Mutational analysis of a minibinder against a plasmid stabilization system protein

Target, a plasmid stabilization system protein from the Patescibacteria group: MVLSYEVRLTSKCQKNIKKLSRVDLERCLAKIKVLESFSPKTTNVKKLQGIDSKVYRLRIGNIRVIFEVDSTTKIVWILEMGYRGGVYDDL

Starting binder, 90 residues: QERVISLDDFLEELAPSFDDERFREALREVLGFSDEEADSMIRRIRESGKDPEAIKELAAELVRRAKEKGASEDNIFRGIFLFIAAILSQ

Modelled complex:
């Protein structure tokens, strides 16, 4: 882990994380913290098709997390999260 | 109301809800530790005084022992999160 990103959460994502079950909340936060060491080889992520920005999907069991990587500022923006069947299922 | 915070700040806001009892439960139920192993780990975390090298060694030991007990990758991640929360709650 040579480079570190700062992971940032919007108020919407903070609220969504707090609504998760205890088990899912713990799992979600642990795997989101791993994004501090994001690289193109990070497992369980998929770059979203049809988007020019660095937007990815992270799978955490039945939870999907949509995030954007800004390699210039070294920030990972958590844009959206939810259970499977949510906003980004079709991507 | 469009407040953005870092993950570390968010974890600090949540840390009071992730106390030693929850971490003990995770060590036992999720990672397969005995009562004695869980109690020892919690005591060592508290005695570490947040020394970075002691914390690093404890985290590595947590992962190693969980793997020896056959914990799944997902459960190991849960354990790591609760370990971080336990440290942040000090």
């Amino acid at each position: 882990m040579v480079l570190s990103y700062e992971v940032r959460l919007t108020s919407k994502c903070q609220k969504n994380i707090k609504k998760l079950s205890r088990v899912d909340l713990e799992r979600c936060l642990a795997k989101i913290k791993v994004l501090e060491s994001f690289s193109p080889k990070t497992t369980n992520v998929k770059k979203l098709q049809g988007i020019d920005s660095k937007v990815y999907r992270l799978r955490i069991g039945n939870i999907r997390v949509i995030f954007e990587v800004d390699s210039t500022t070294k920030i990972v923006w958590i844009l959206e999260m939810g259970y499977r069947g949510g906003v980004y299922d079709d991507l | 109301q469009e407040r953005v915070i870092s993950l570390d700040d968010f974890l600090e806001e949540l840390a009071p809800s992730f106390d030693d009892e929850r971490f003990r439960e995770a060590l036992r139920e999720v990672l397969g530790f005995s009562d004695e192993e869980a109690d020892s780990m919690i005591r060592r975390i508290r005695e570490s005084g947040k020394d970075p090298e002691a914390i690093k060694e404890l985290a590595a030991e947590l992962v190693r022992r969980a793997k020896e007990k056959g914990a799944s990758e997902d459960n190991i991640f849960r354990g790591i999160f609760l370990f971080i929360a336990a440290i942040l709650s000090q």

The site combined an exposed target strand with the adjoining helices. The binder's N-terminal segment made backbone hydrogen bonds to target V7, L9 and S11. Its first helix set L7 and F10 into a largely hydrophobic patch, and its fifth lay along the target helix running from R22 to E36. All structures and effects on binding were predicted by a model, not measured. Each step mutated the baseline, meaning the best binder design up to that point.

The first step was R22G in the binder's second helix, where the arginine formed a salt bridge with target E26 but also lay against the like-charged target R22. Computed binding was essentially unchanged, and the baseline was kept. Glycine made no lasting contact, suggesting that the lost attraction and repulsion had roughly cancelled.

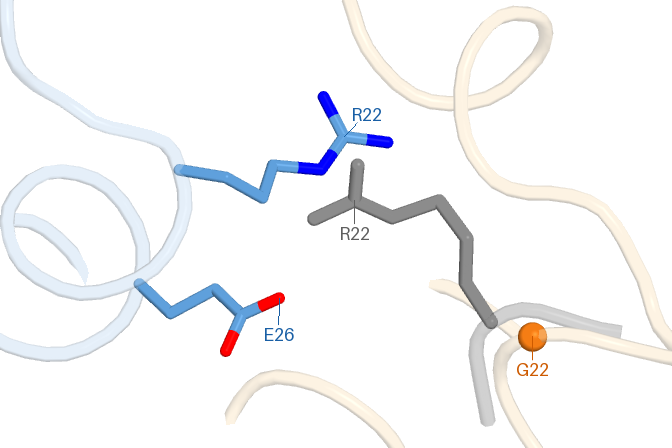
R22G beside target R22 and E26, with the old side chain in gray, the new in orange and target residues in blue. Each close-up shows one of several predicted models, with close polar atoms joined by dashes; the text counts only contacts that most of the models share.

L14V altered a first-helix leucine that only grazed target K18 and L29. The variant came out behind in the prediction and could not be placed reliably on the target. Such marginal contacts hardly explained the loss, although β-branched valine may have suited the helix less well.

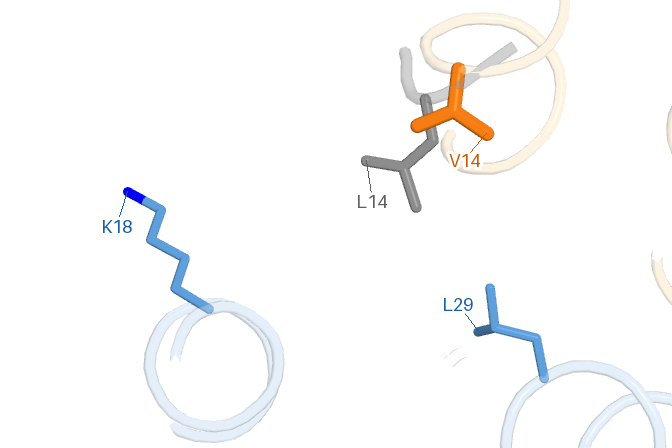
L14V near target K18 and L29.

R3K changed a loop residue that hydrogen-bonded to target Q14 and, through its backbone, to target S11. Predicted binding held level, so arginine stayed. Lysine kept the bonds to target S11 and lost the one to target Q14, which therefore seemed dispensable.

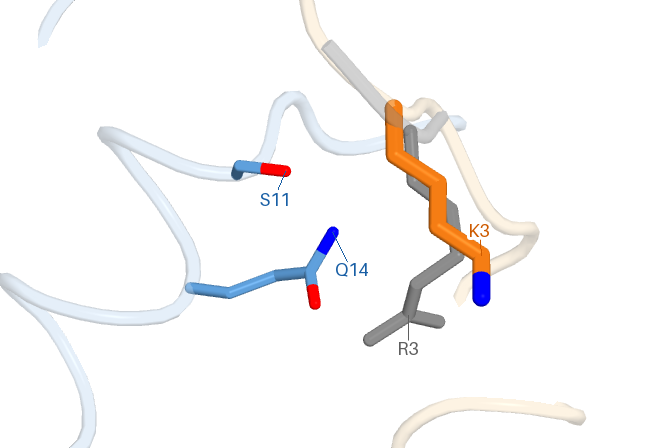
R3K with target S11 and Q14.

The next step paired I5V with R22A. The strand residue I5 bonded backbone to backbone with target L9 and rested on target Q14, while binder R22 met target R22 and E26. The prediction showed little difference, and neither mutation was adopted. Valine preserved the strand contacts, probably because it is also β-branched, and alanine, like glycine, let go of the target at no evident cost.

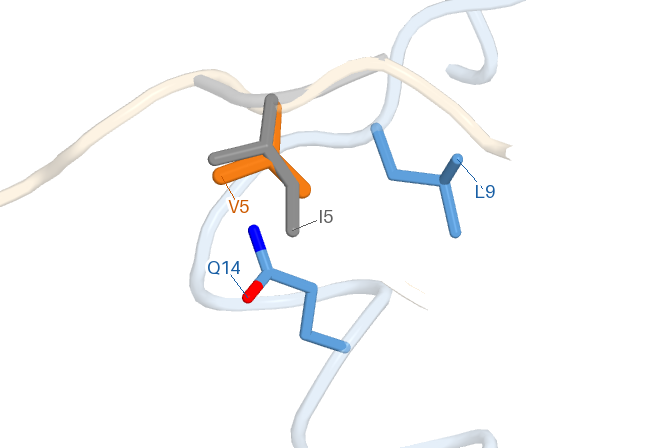
I5V with target L9 and Q14.

L11K and R22E together replaced a first-helix leucine lying on target L29 and the arginine paired with target E26. They were predicted to weaken binding, and no dependable bound arrangement emerged. Either a charge against target L29 or an acid facing target E26 could have been responsible.

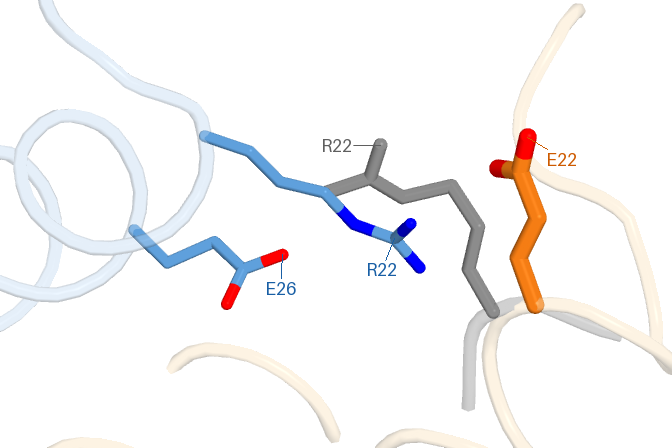
R22E, overlaid on the baseline's pose, near target R22 and E26.

E2D was combined with I84R. The loop residue E2 had no persistent partner, whereas I84 in the fifth helix leaned on target K33. Computed binding stayed about the same, and the baseline stood. Aspartate brushed target S11, and the new arginine sat near the like charge of target K33, perhaps tolerated because both side chains are long and flexible.

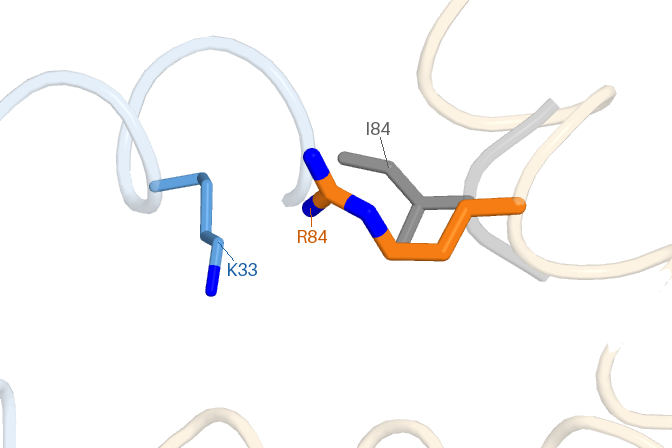
I84R beside target K33.

R78Y replaced a fifth-helix arginine that formed a salt bridge with target E26 and lay against target R27. Computed binding went up, and this variant became the baseline. Tyrosine hydrogen-bonded to target E26 and packed against both that residue and target R27. A neutral ring with a hydroxyl plausibly suited these adjacent opposite charges, engaging the acid without repelling the base.

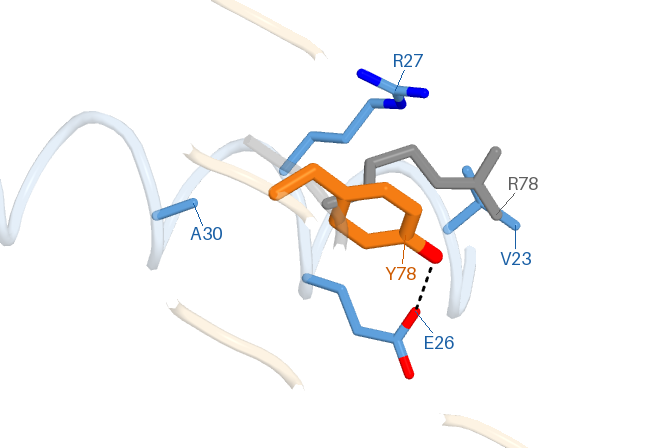
R78Y among target V23, E26, R27 and A30.

In the same helix, N75Y and F77Y altered an asparagine now hydrogen-bonded to target R27 and a phenylalanine resting on target V34. The pair fell far behind in the prediction, leaving the binder's placement uncertain. Added bulk at position 75 or a hydroxyl near a hydrophobic contact may have interfered, but the two could not be separated.

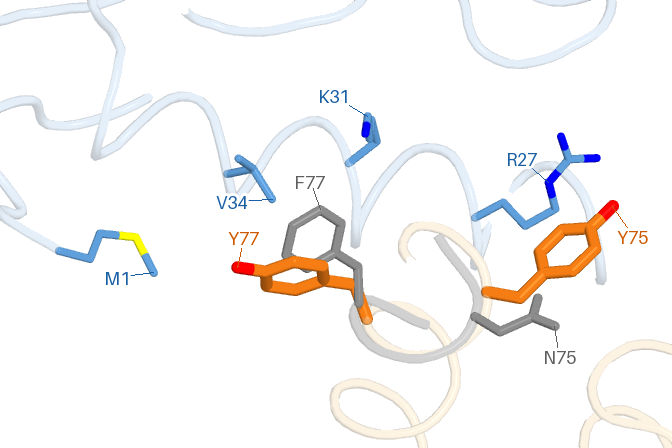
N75Y and F77Y with target R27, K31 and V34.

R22F again removed the binder arginine that touched target R22 and paired with target E26. It was predicted to weaken binding greatly, and no reliable complex was obtained. Since glycine and alanine had been tolerated, the likelier cause was the arrival of a rigid ring at a charged spot rather than the loss of the salt bridge.

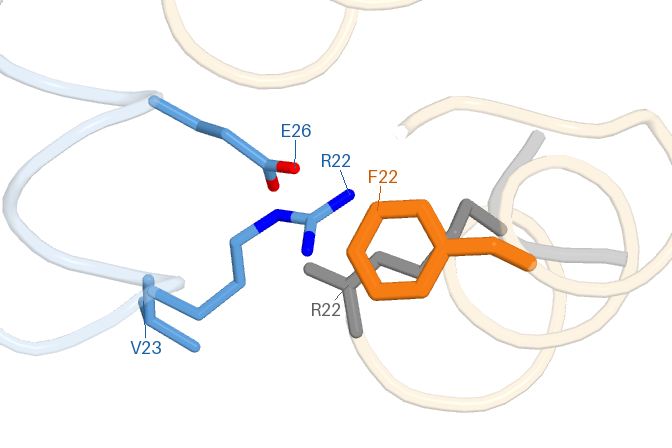
R22F near target R22, V23 and E26.

R3M changed the loop arginine whose backbone was bonded to target S11. Computed binding went down. Methionine traded those bonds for a backbone hydrogen bond to target Q14. Although I5 gained packing against target L9, binder S6, L7 and F10 lost theirs against target E6, L9 and Q14, respectively. Given the tolerance of lysine, a long basic side chain may have helped seat this segment.

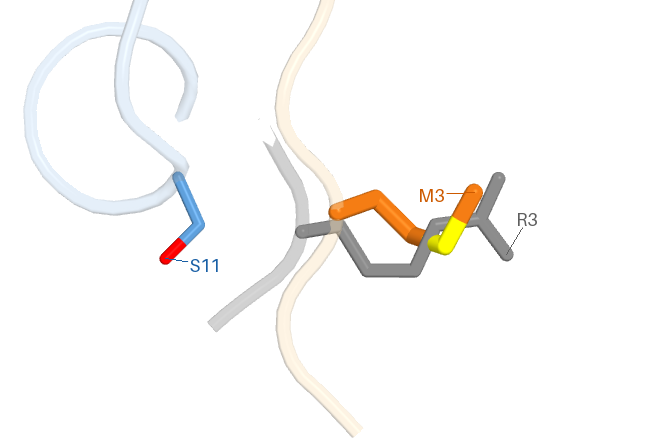
R3M beside target S11.

E2P replaced a glutamate that, in this baseline, hydrogen-bonded to the backbone of target S11. The mutation was predicted to diminish binding. Proline only skimmed that residue, but so had the tolerated aspartate, which pointed to restriction of the loop backbone as a possible cause.

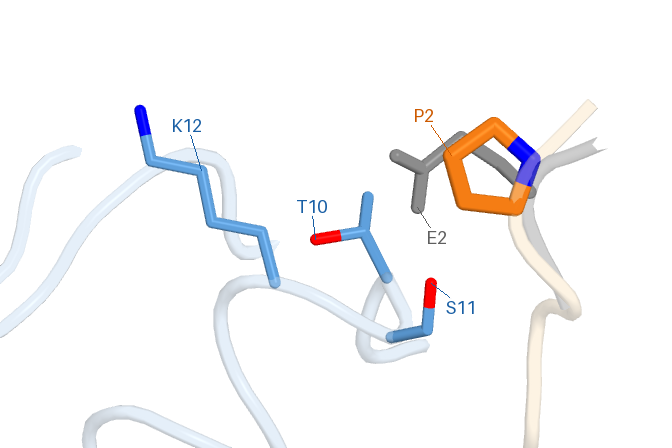
E2P with target T10, S11 and K12.

V4T and N75D changed a strand valine lying against target R8 and W77 and the asparagine bonded to target R27. This design came out behind in the prediction. Threonine stayed on target W77 and hydrogen-bonded to target R8, while aspartate found no stable partner. Binder R3 also lost a bond to target S11, and S6 left target E6. The strand may have loosened, though neither mutation could be blamed alone.

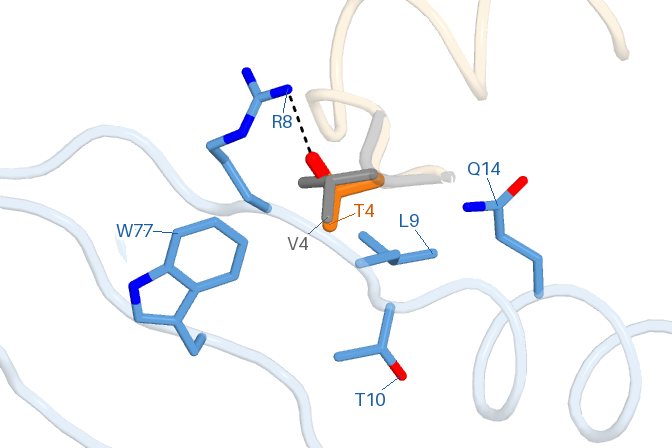
V4T among target R8, L9, T10, Q14 and W77.

S6G and F10L altered a strand serine touching target E6 and a first-helix phenylalanine surrounded by target L9, Q14, I17, K18 and L29. Computed binding dropped steeply, and the binder had no well-defined position. Leucine may have underfilled the space occupied by the ring, glycine may have made the strand too flexible, or both.

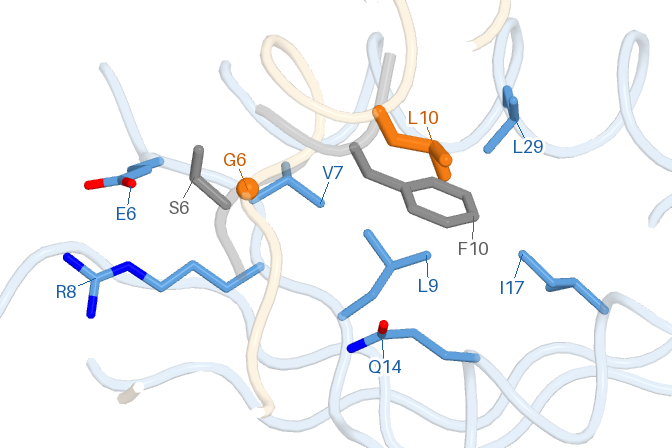
S6G and F10L with target E6, L9, Q14, I17 and L29.

S17W was introduced with F77L. At the end of the first helix, S17 hydrogen-bonded to target R22 through both side chain and backbone, while F77 rested on target V34. The pair was predicted to boost binding greatly, and both mutations joined R78Y in the baseline. Tryptophan kept the backbone bond and spread onto target K18 and L25, and leucine maintained the contact with target V34. The added nonpolar packing by tryptophan was a plausible explanation, but neither mutation was tested alone.

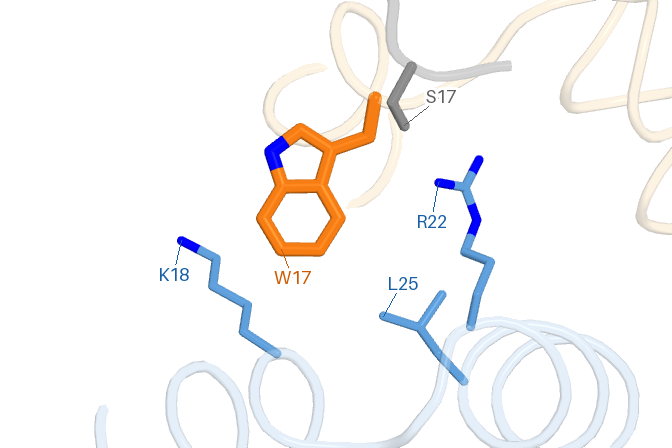
S17W with target K18, R22 and L25.

V4T was then paired with R22H, replacing the valine on target R8 and W77 and the arginine that sat near target R22 and bridged to target E26. Computed binding went down sharply. Threonine again hydrogen-bonded to target R8, and histidine pressed against target R22 and E26, hydrogen-bonding to the latter. Binder F18 reached target E26 while W17 lost target L25, so a local rearrangement may have contributed.

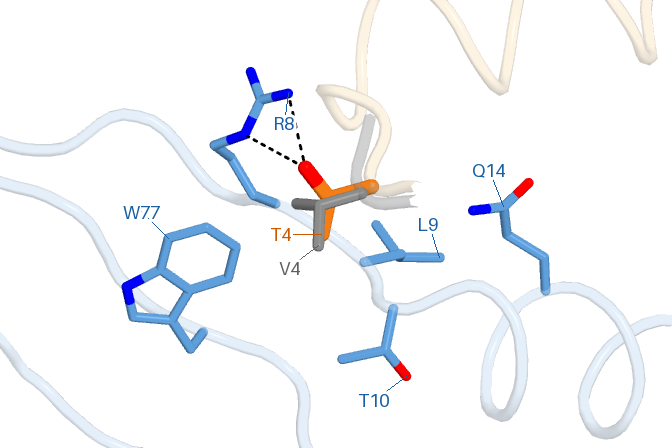
V4T with target R8, T10 and W77.

E2P and R22H changed the loop glutamate, now only just reaching target S11, and the arginine paired with target E26. The variant trailed far behind in the prediction. Proline remained at the fringe of the interface, while histidine and F18 made the same new contacts as before. As with phenylalanine, a ring at binder position 22 seemed poorly accommodated, although proline had carried its own predicted cost earlier.

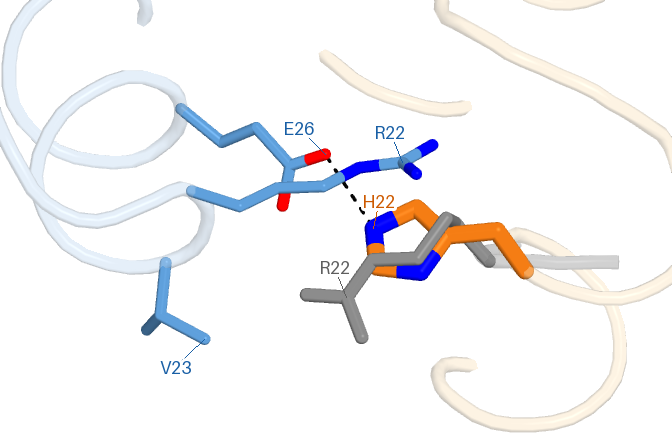
R22H near target R22, V23 and E26.

R22H and N75D replaced the binder's salt-bridge partner for target E26 and its hydrogen-bond partner for target R27. Together they were predicted to diminish binding severely. Histidine and F18 repeated their contacts, and aspartate this time formed a salt bridge with target R27, which evidently did not compensate. Histidine was the common suspect in these large losses, but it was never introduced alone.

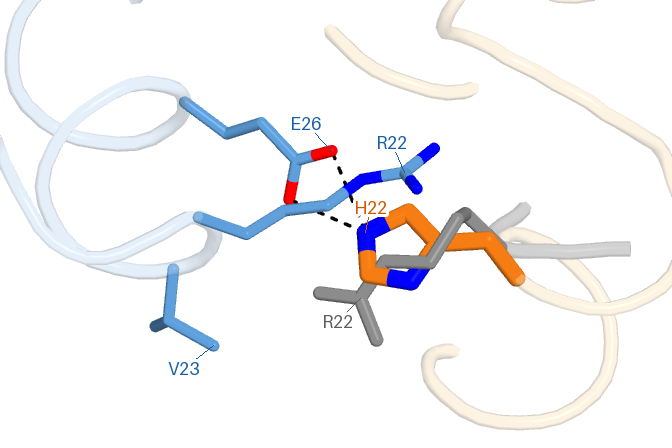
R22H and the neighboring target residues R22, V23 and E26.

V4T and F81I altered the valine against target R8 and W77 and a fifth-helix phenylalanine spanning target E26, L29 and A30. Computed binding fell by a wide margin. Isoleucine kept target L29 and A30 but exchanged target E26 for K33, and threonine hydrogen-bonded to target R8. Binder E13 gained a salt bridge with target K18 and F18 met target E26, while S6 lost target E6. The new contacts apparently could not replace the flat ring, the nonpolar valine, or both.

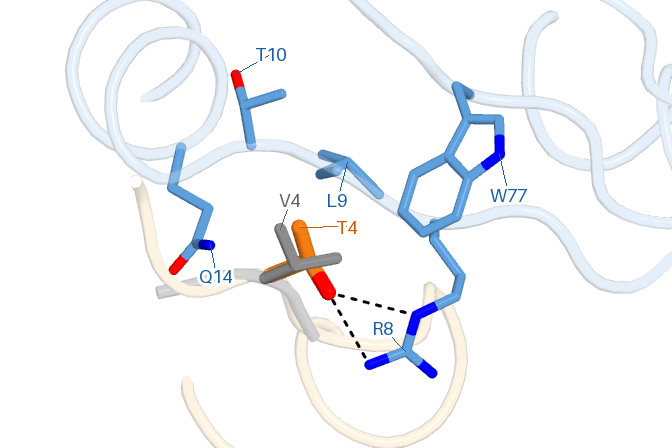
V4T beside target R8, L9, T10, Q14 and W77.

The best design overall carried S17W, F77L and R78Y. It came out far ahead of the starting binder in the prediction, with a confidently modelled interface.

Final sequence: QERVISLDDFLEELAPWFDDERFREALREVLGFSDEEADSMIRRIRESGKDPEAIKELAAELVRRAKEKGASEDNILYGIFLFIAAILSQ

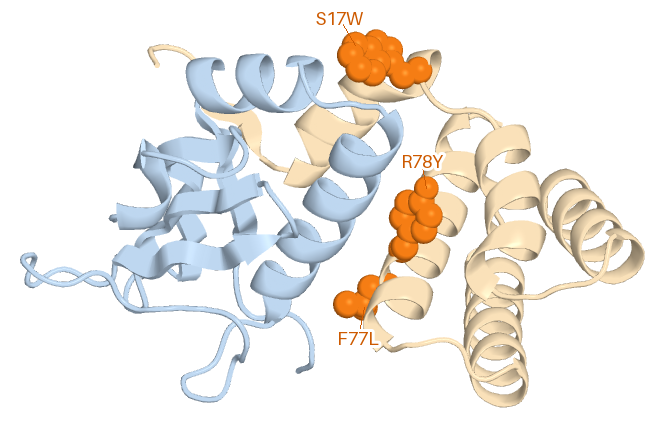
The final complex, with the target in pale blue, the binder in pale orange and the side chains introduced by S17W, F77L and R78Y as orange spheres.

Taken together, the predictions favored a binder that paired its backbone with target V7, L9 and S11 and covered the neighboring helices with nonpolar side chains. Along the binder's N-terminal segment, they favored an acidic residue at position 2, arginine or lysine at 3, valine at 4 and isoleucine or valine at 5. Binder L7, F10, L11 and F81 formed the hydrophobic center around target L9 and L29. The predicted gains came from tyrosine at 78, facing target E26 and R27, and from tryptophan at 17, on target K18 and L25, together with leucine at 77, on target V34. At the edges, binder N75 bonded to target R27, and the untested D8 and D74 paired with target K33 and K31.

The predictions argued against proline at binder position 2, methionine at 3, valine at 14 and a ring at 22, where arginine or a small residue sufficed. With less certainty, because the mutations came in pairs, they also disfavored shrinking F10 or F81, replacing N75, and introducing threonine at 4, glycine at 6, lysine at 11, glutamate at 22 or tyrosine at 77. An extra hydrogen bond or salt bridge was by itself a poor guide to computed binding, whereas both gains added aromatic packing while keeping a polar link to the target.